At the end of a helix in our target, a bacterial DUF2795 domain-containing protein, sits a glutamine that the starting nanobody touches with both side chains and backbone.

The target: MAKLNPIQVQKHLKGVDYPANREELIKRAQQNGADENAISVLQQIPDREYQAPTEVSEAVGDIV

The starting nanobody: EVQLVESGGGLVQAGGFLRLSCELRGSLVYPNLMAWFRQAPGKEREFVAGMRKSTEYAEFVKGRFTISRDNAKSTVYLQMSSLKPEDTAIYFCARLKTADGEWTVEGFAYWGRGTQVTVSS

Predicted structure:
Amino acid sequence: MAKLNPIQVQKHLKGVDYPANREELIKRAQQNGADENAISVLQQIPDREYQAPTEVSEAVGDIV
Amino acid sequence: EVQLVESGGGLVQAGGFLRLSCELRGSLVYPNLMAWFRQAPGKEREFVAGMRKSTEYAEFVKGRFTISRDNAKSTVYLQMSSLKPEDTAIYFCARLKTADGEWTVEGFAYWGRGTQVTVSS
């Protein structure tokens, strides 16, 4: 089973209006059809305000 | 579903060594955000060592234990050396709820069943 990576997670975050917090990122990912594995990764990032997609990718990279 | 499976516990003489293993099963991520706790009879579960961006150790470890991981095996290790009778406990592997969680029992979402370490004098 292939491991998740930041690029795969970012595909589910198209259309996010930054700045965004963790809950807003999860909601957008759900709307974009993310599966439970991608949602689980987003649930594990720090709960803070993210200013840009790159900040989210860094946070995801620290846990995948 | 995520499972943590510990192994490597046993009976060892004081001054000896053991390596504990914790396999992360059912996860699409590498074994990051992981920690070891221990619980001696009649005592609360206490933090031993943790790993996220860096490693952290409880003060009582004093350089005797090392946490490490093998991503290919989805496994975290606790290398224990210079073991003392007071290290006797059930050792548990656990994974943080979030990357910024506290190294307290409440900060962890997943727990293994534990592996017994007994250090005789």

Every structure and binding outcome here comes from computer prediction, with nothing measured. Numbering runs sequentially along each chain, without an antibody scheme.

That glutamine is the target's Gln44. The binder's CDR3 meets it and neighbouring Pro46, CDR1 reaches both ends of the target chain, and Lys53 in CDR2 forms a salt bridge with the target's Asp62. Substitutions are always in the binder, and the partners I name belong to the target.

## Round 1

If we put methionine in place of Asn32, in CDR1, the binder is predicted to bind less strongly. Asparagine hydrogen-bonds to the backbone of Asp62, and the variant has no reliable placement on the target. This position probably needs a hydrogen-bond donor, which methionine's side chain lacks.

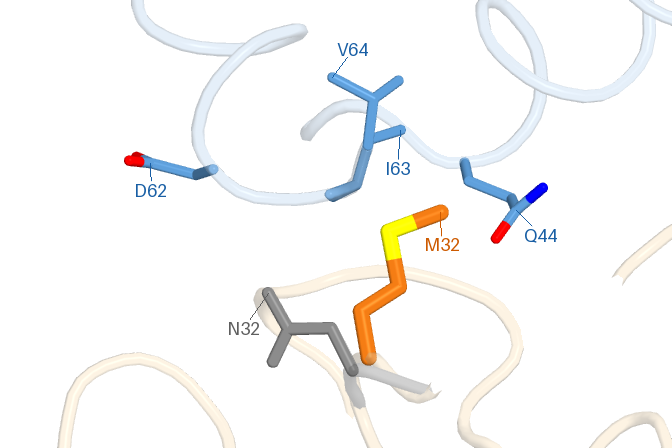
Methionine in place of Asn32, overlaid on the earlier pose near Asp62, with the old side chain gray, the new orange and target residues blue. Here and below, any dashes link polar atoms that lie close in one sampled model; the discussion ignores those that don't recur across predictions.

## Round 2

Introducing lysine in place of Leu28 and isoleucine in place of Ala99 lowers predicted affinity. Leu28 lies against Met1 and Asn37, while Ala99 bonds backbone to backbone with Gln44 and touches Pro46. The variant's pose is uncertain. Branched isoleucine may crowd that close approach, though either substitution could be responsible.

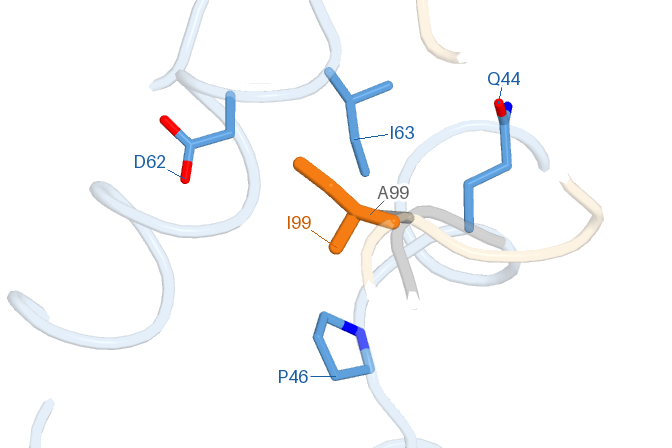
Isoleucine in place of Ala99, near Gln44 and Pro46.

## Round 3

With serine in place of Asp100 and Glu102, proline in place of Glu106 and aspartate in place of Phe108, predicted binding comes out weaker. Only Asp100 has a steady partner, Pro46, and the variant finds no dependable pose. The other substitutions might disturb the shape of CDR3.

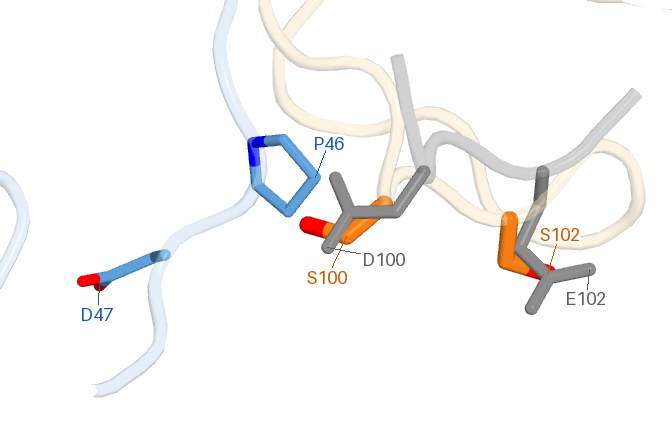
Serine in place of Asp100 and Glu102, with Pro46 and Asp47.

## Round 4

Tyrosine in place of Ser27, lysine in place of Asn32, phenylalanine in place of Leu96 and proline in place of Glu102 give predicted binding superior to the starting design's.

Tyr27 keeps a backbone bond to Lys3 and adds hydrogen bonds to Ser40 and Gln44. Lys32 trades the backbone of Asp62 for those of Gly61 and Val64, plausibly because a long, positive donor suits the carbonyls at the chain's end. Positions 96 and 102 make no steady contact. We carry all four forward without crediting any alone.

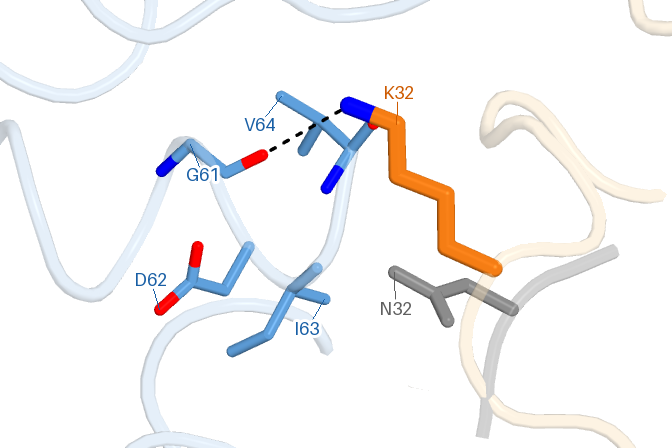
Lysine in place of Asn32, beside Gly61 through Val64.

## Round 5

Histidine in place of Arg95 with aspartate in place of Ala109, both in CDR3, is computed to be favorable. Arginine's hydrogen bond to Gln44 dwindles to a glancing contact, and position 109 has no steady partner.

CDR1 rearranges: Tyr27 exchanges its hydrogen bonds for contact with Met1, the backbone of Leu28 bonds to Gln44, and Tyr30 reaches Val41. The benefit may therefore be indirect. We keep both.

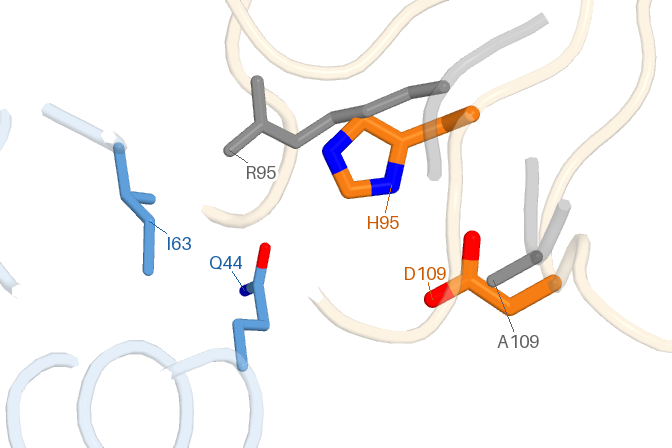
Histidine in place of Arg95 and aspartate in place of Ala109, with Gln44 and Ile63.

## Round 6

Predicted binding with isoleucine in place of Tyr30 worsens sharply. The tyrosine nestles among Lys3, Val41, Gln44, Ile63 and Val64, whereas the variant cannot be placed with confidence. A flat ring with some polarity may suit this mixed surface better than a branched hydrocarbon.

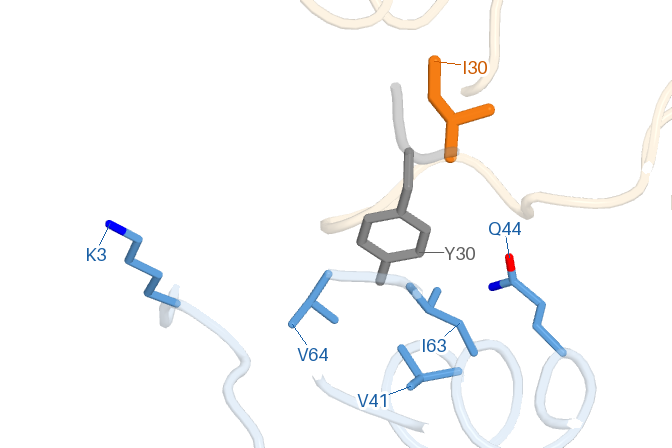
Isoleucine in place of Tyr30, near Val41, Gln44 and Ile63.

## Round 7

If we put glutamine in place of Gly26 and Leu28, glycine in place of Tyr30 and alanine in place of Thr98, the binder should bind far less strongly, by prediction. Gln28 adds hydrogen bonds to Glu36 and Ser40, Ala98 still touches Gln44, and Gln26 has no steady partner. Gly30 merely grazes Gln44 and Ile63, so the new bonds may not repay the missing ring.

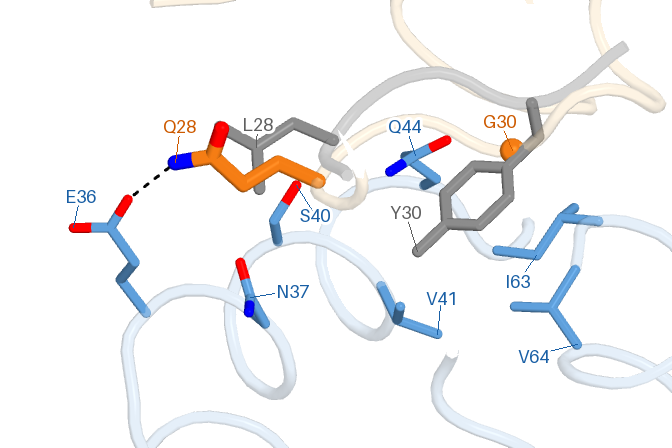
Glycine in place of Tyr30 and glutamine in place of Leu28, near Glu36, Ser40, Gln44 and Ile63.

## Round 8

Introducing aspartate in place of Gly26 greatly lowers predicted affinity. Glycine only brushes Lys3 and aspartate finds no partner, yet the backbone bond from Leu28 to Gln44 disappears. Glycine's flexibility may let CDR1 take the required shape.

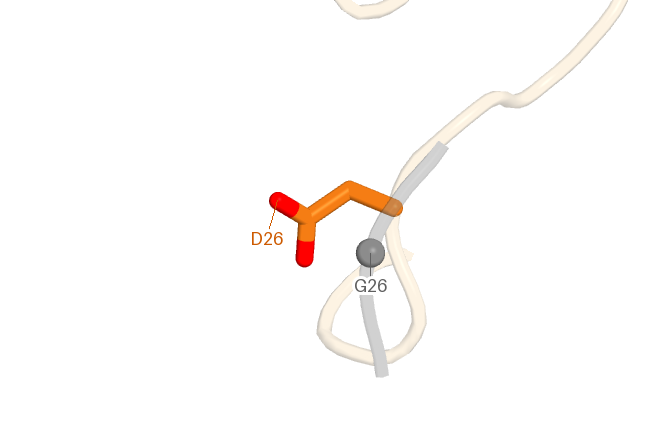
Aspartate in place of Gly26, with no target residue close enough to draw.

## Round 9

With serine in place of Leu28, tyrosine in place of His95, asparagine in place of Ala99 and methionine in place of Asp100, modelled binding comes out much weaker. No trustworthy pose emerges. Leu28 and Ala99 both bond to Gln44, and Asp100 by now bonds to the backbone of Asp47, so several anchors change together.

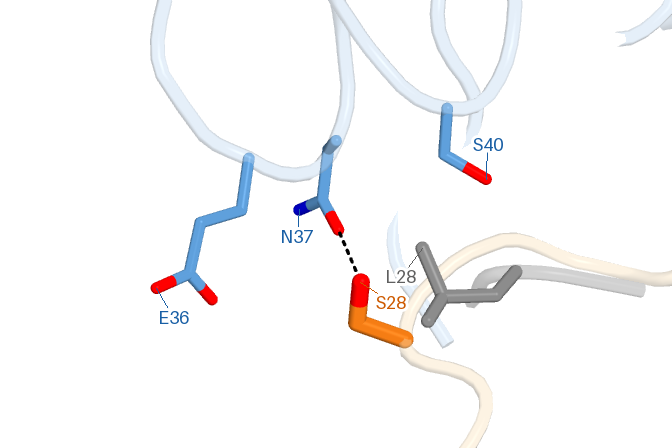
Serine in place of Leu28, near Glu36, Asn37 and Ser40.

## Round 10

Set against the best design so far, the variant with arginine in place of Leu28 is superior in predicted binding. The backbone bond to Gln44 remains, side-chain contact moves from Glu36 to Ser40, and Tyr27 leaves Met1. A positive, polar side chain plausibly suits this acidic face of the target, although no salt bridge appears. Arg28 stays.

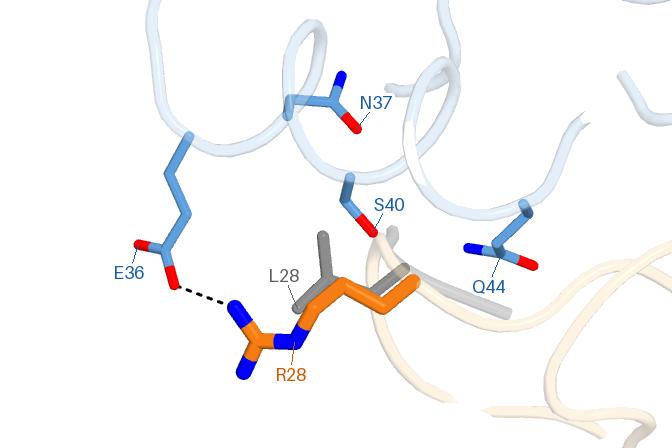
Arginine in place of Leu28, near Glu36, Ser40 and Gln44.

## Round 11

Threonine in place of Val29, leucine in place of Tyr30, arginine in place of Leu33 and serine in place of Thr98 are computed to be very unfavorable. The pose becomes uncertain. Besides losing the ring at 30, we put a charge where Leu33 rests on Gln44 and hydrophobic Ile63, and either could be costly.

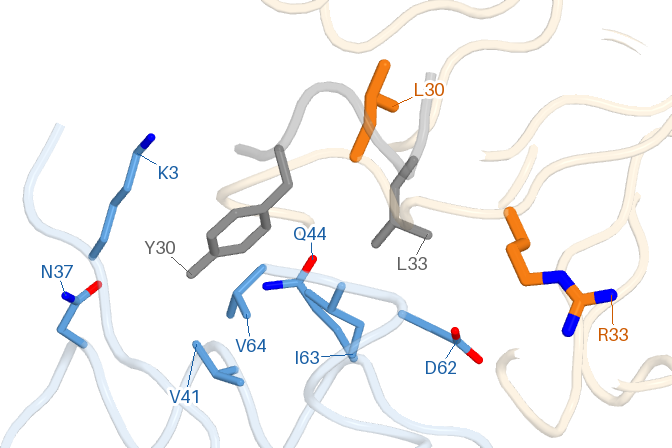
Leucine in place of Tyr30 and arginine in place of Leu33, near Gln44 and Ile63.

## Round 12

Predicted binding with leucine in place of Tyr27, glutamine in place of Lys97, threonine in place of Ala99 and phenylalanine in place of Asp100 worsens greatly, leaving no settled pose. Tyr27 and Lys97 only skim the target, so I suspect positions 99 and 100, which hold the stretch from Gln44 to Asp47.

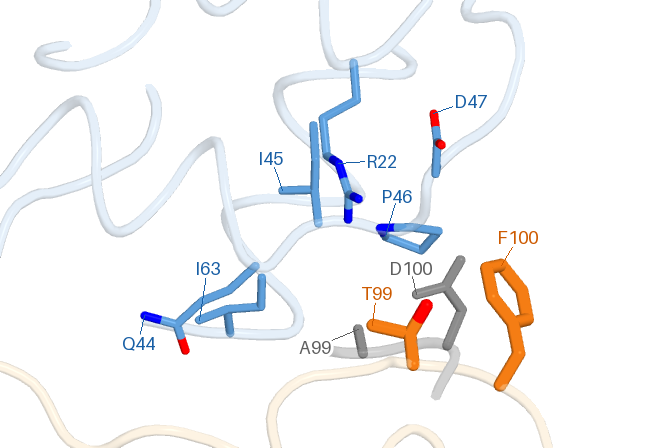
Threonine in place of Ala99 and phenylalanine in place of Asp100, overlaid on the earlier pose along Gln44 through Asp47.

## Round 13

If we put alanine in place of Gly26, tryptophan in place of Tyr27, phenylalanine in place of Tyr30 and isoleucine in place of Leu33, we expect far weaker binding. These look conservative, but the variant has no reliable placement. Tyr30 and Leu33 both touch Gln44 and Ile63, where fit may be exacting, though no substitution is isolated.

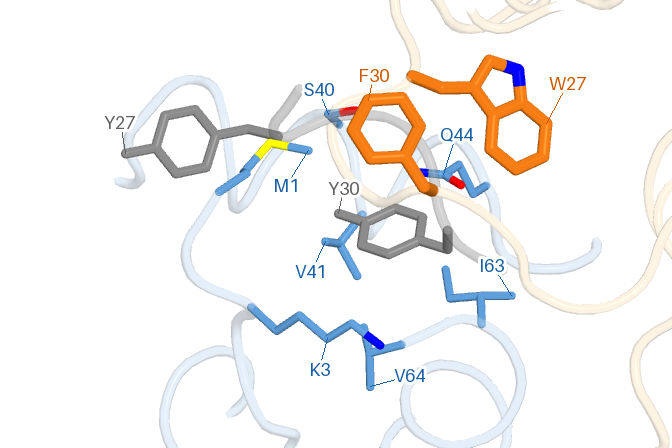
Phenylalanine in place of Tyr30 and tryptophan in place of Tyr27, near Ser40, Gln44 and Ile63.

## Round 14

Introducing histidine in place of Tyr30 keeps predicted affinity about level. The smaller ring retains only Ile63, and Ala99 loses its own contact with that residue, but Tyr27 gains a hydrogen bond to Glu36, which may compensate. Unlike isoleucine, histidine preserves a polar ring. The best design so far keeps tyrosine.

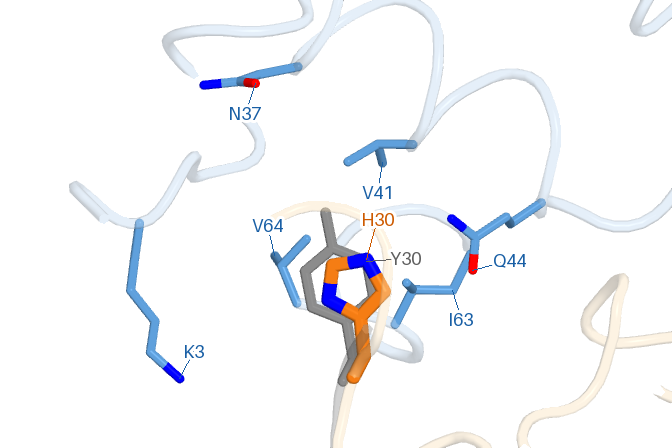
Histidine in place of Tyr30, near Val41, Gln44 and Ile63.

## Round 15

With asparagine in place of Tyr27, phenylalanine in place of Tyr30, tyrosine in place of Leu33 and valine in place of Ala99, predicted binding comes out far weaker. The pose is again unresolved. Positions 30, 33 and 99 all meet Gln44 and Ile63, so added bulk or the lost hydroxyl at 30 could matter.

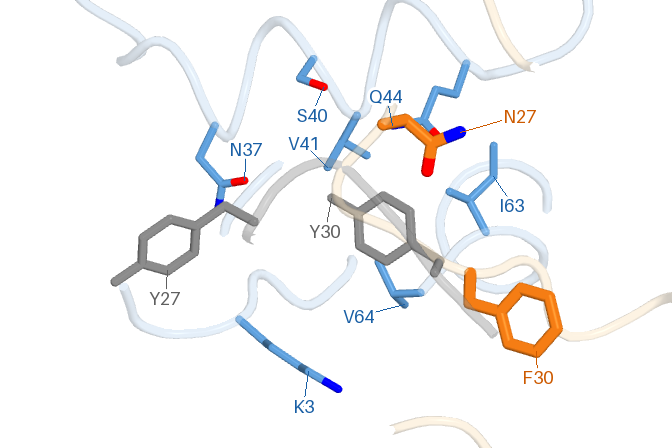
Phenylalanine in place of Tyr30 and asparagine in place of Tyr27, near Asn37, Gln44 and Ile63.

## Round 16

The variant with phenylalanine in place of Asp100 is far inferior in predicted binding to the best design so far. Aspartate touches Pro46 and hydrogen-bonds to the backbone of Asp47. Phenylalanine's bulky ring cannot supply that bond, which may explain why no dependable pose remains. This substitution could suffice to explain round 12.

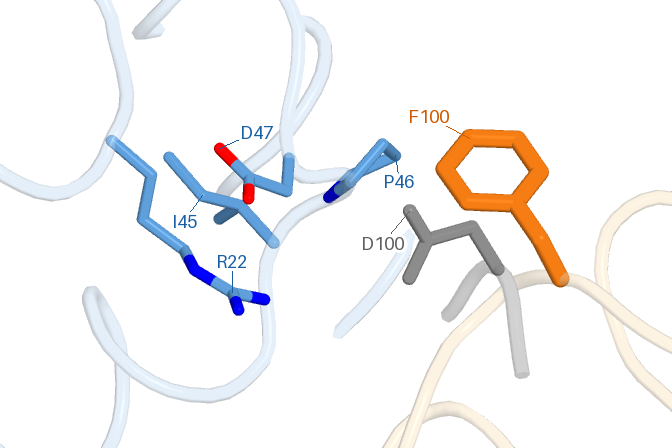
Phenylalanine in place of Asp100, overlaid on the earlier pose near Pro46 and Asp47.

## Round 17

Lysine in place of Arg28, histidine in place of Tyr30, valine in place of Pro31 and lysine in place of Ser54 are computed to be favorable, and we keep them. Lys28 preserves the backbone bond to Gln44 but leaves Ser40, which Tyr27 now touches. As in round 14, His30 rests on Ile63 and Tyr27 bonds to Glu36. Positions 31 and 54 have no steady partners, so the contacts leave the gain unexplained.

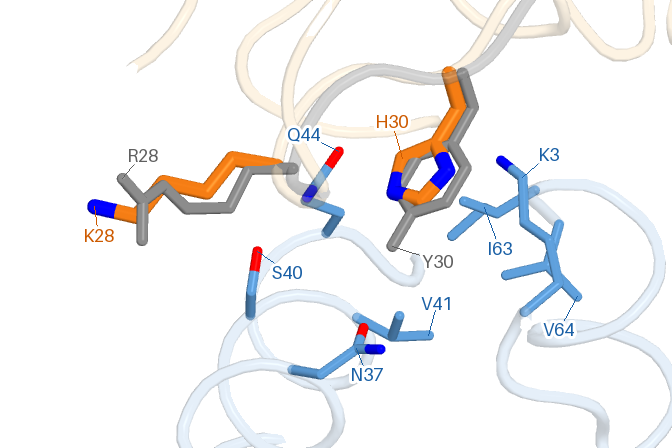
Histidine in place of Tyr30 and lysine in place of Arg28, near Ser40, Gln44 and Ile63.

## What this target wants

Round 17 gives the best design overall, with a confidently modelled interface and predicted binding far stronger than at the start.

Its sequence: EVQLVESGGGLVQAGGFLRLSCELRGYKVHVKLMAWFRQAPGKEREFVAGMRKKTEYAEFVKGRFTISRDNAKSTVYLQMSSLKPEDTAIYFCAHFKTADGPWTVEGFDYWGRGTQVTVSS

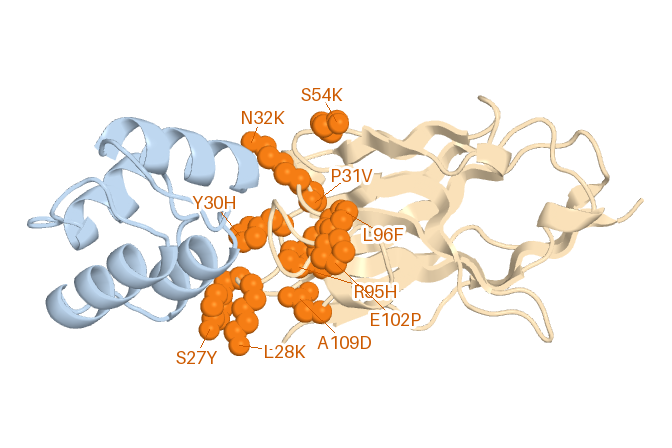
The final complex, target pale blue and binder pale orange, with side chains that differ from the start as orange spheres.

The predictions favor holding the target's Gln44 through the binder's backbone at 28 and 99, with a long, positive side chain at 28, small alanine at 99 and Thr98 alongside. Against the target's Ile63 they favor Leu33 and a polar ring, tyrosine or histidine, at 30.

Around this centre, the favored binder offers polar partners: Tyr27 for Glu36, Lys32 for the backbone of Gly61 and Val64, Lys53 for Asp62, and Asp100 for the backbone of Asp47.

The predictions argue against methionine at 32, isoleucine at 30, phenylalanine at 100 and aspartate at 26, where glycine seems to matter despite scarcely touching the target. Enlarging Ala99 or replacing Leu33 also looks risky, although that evidence comes only from combined substitutions.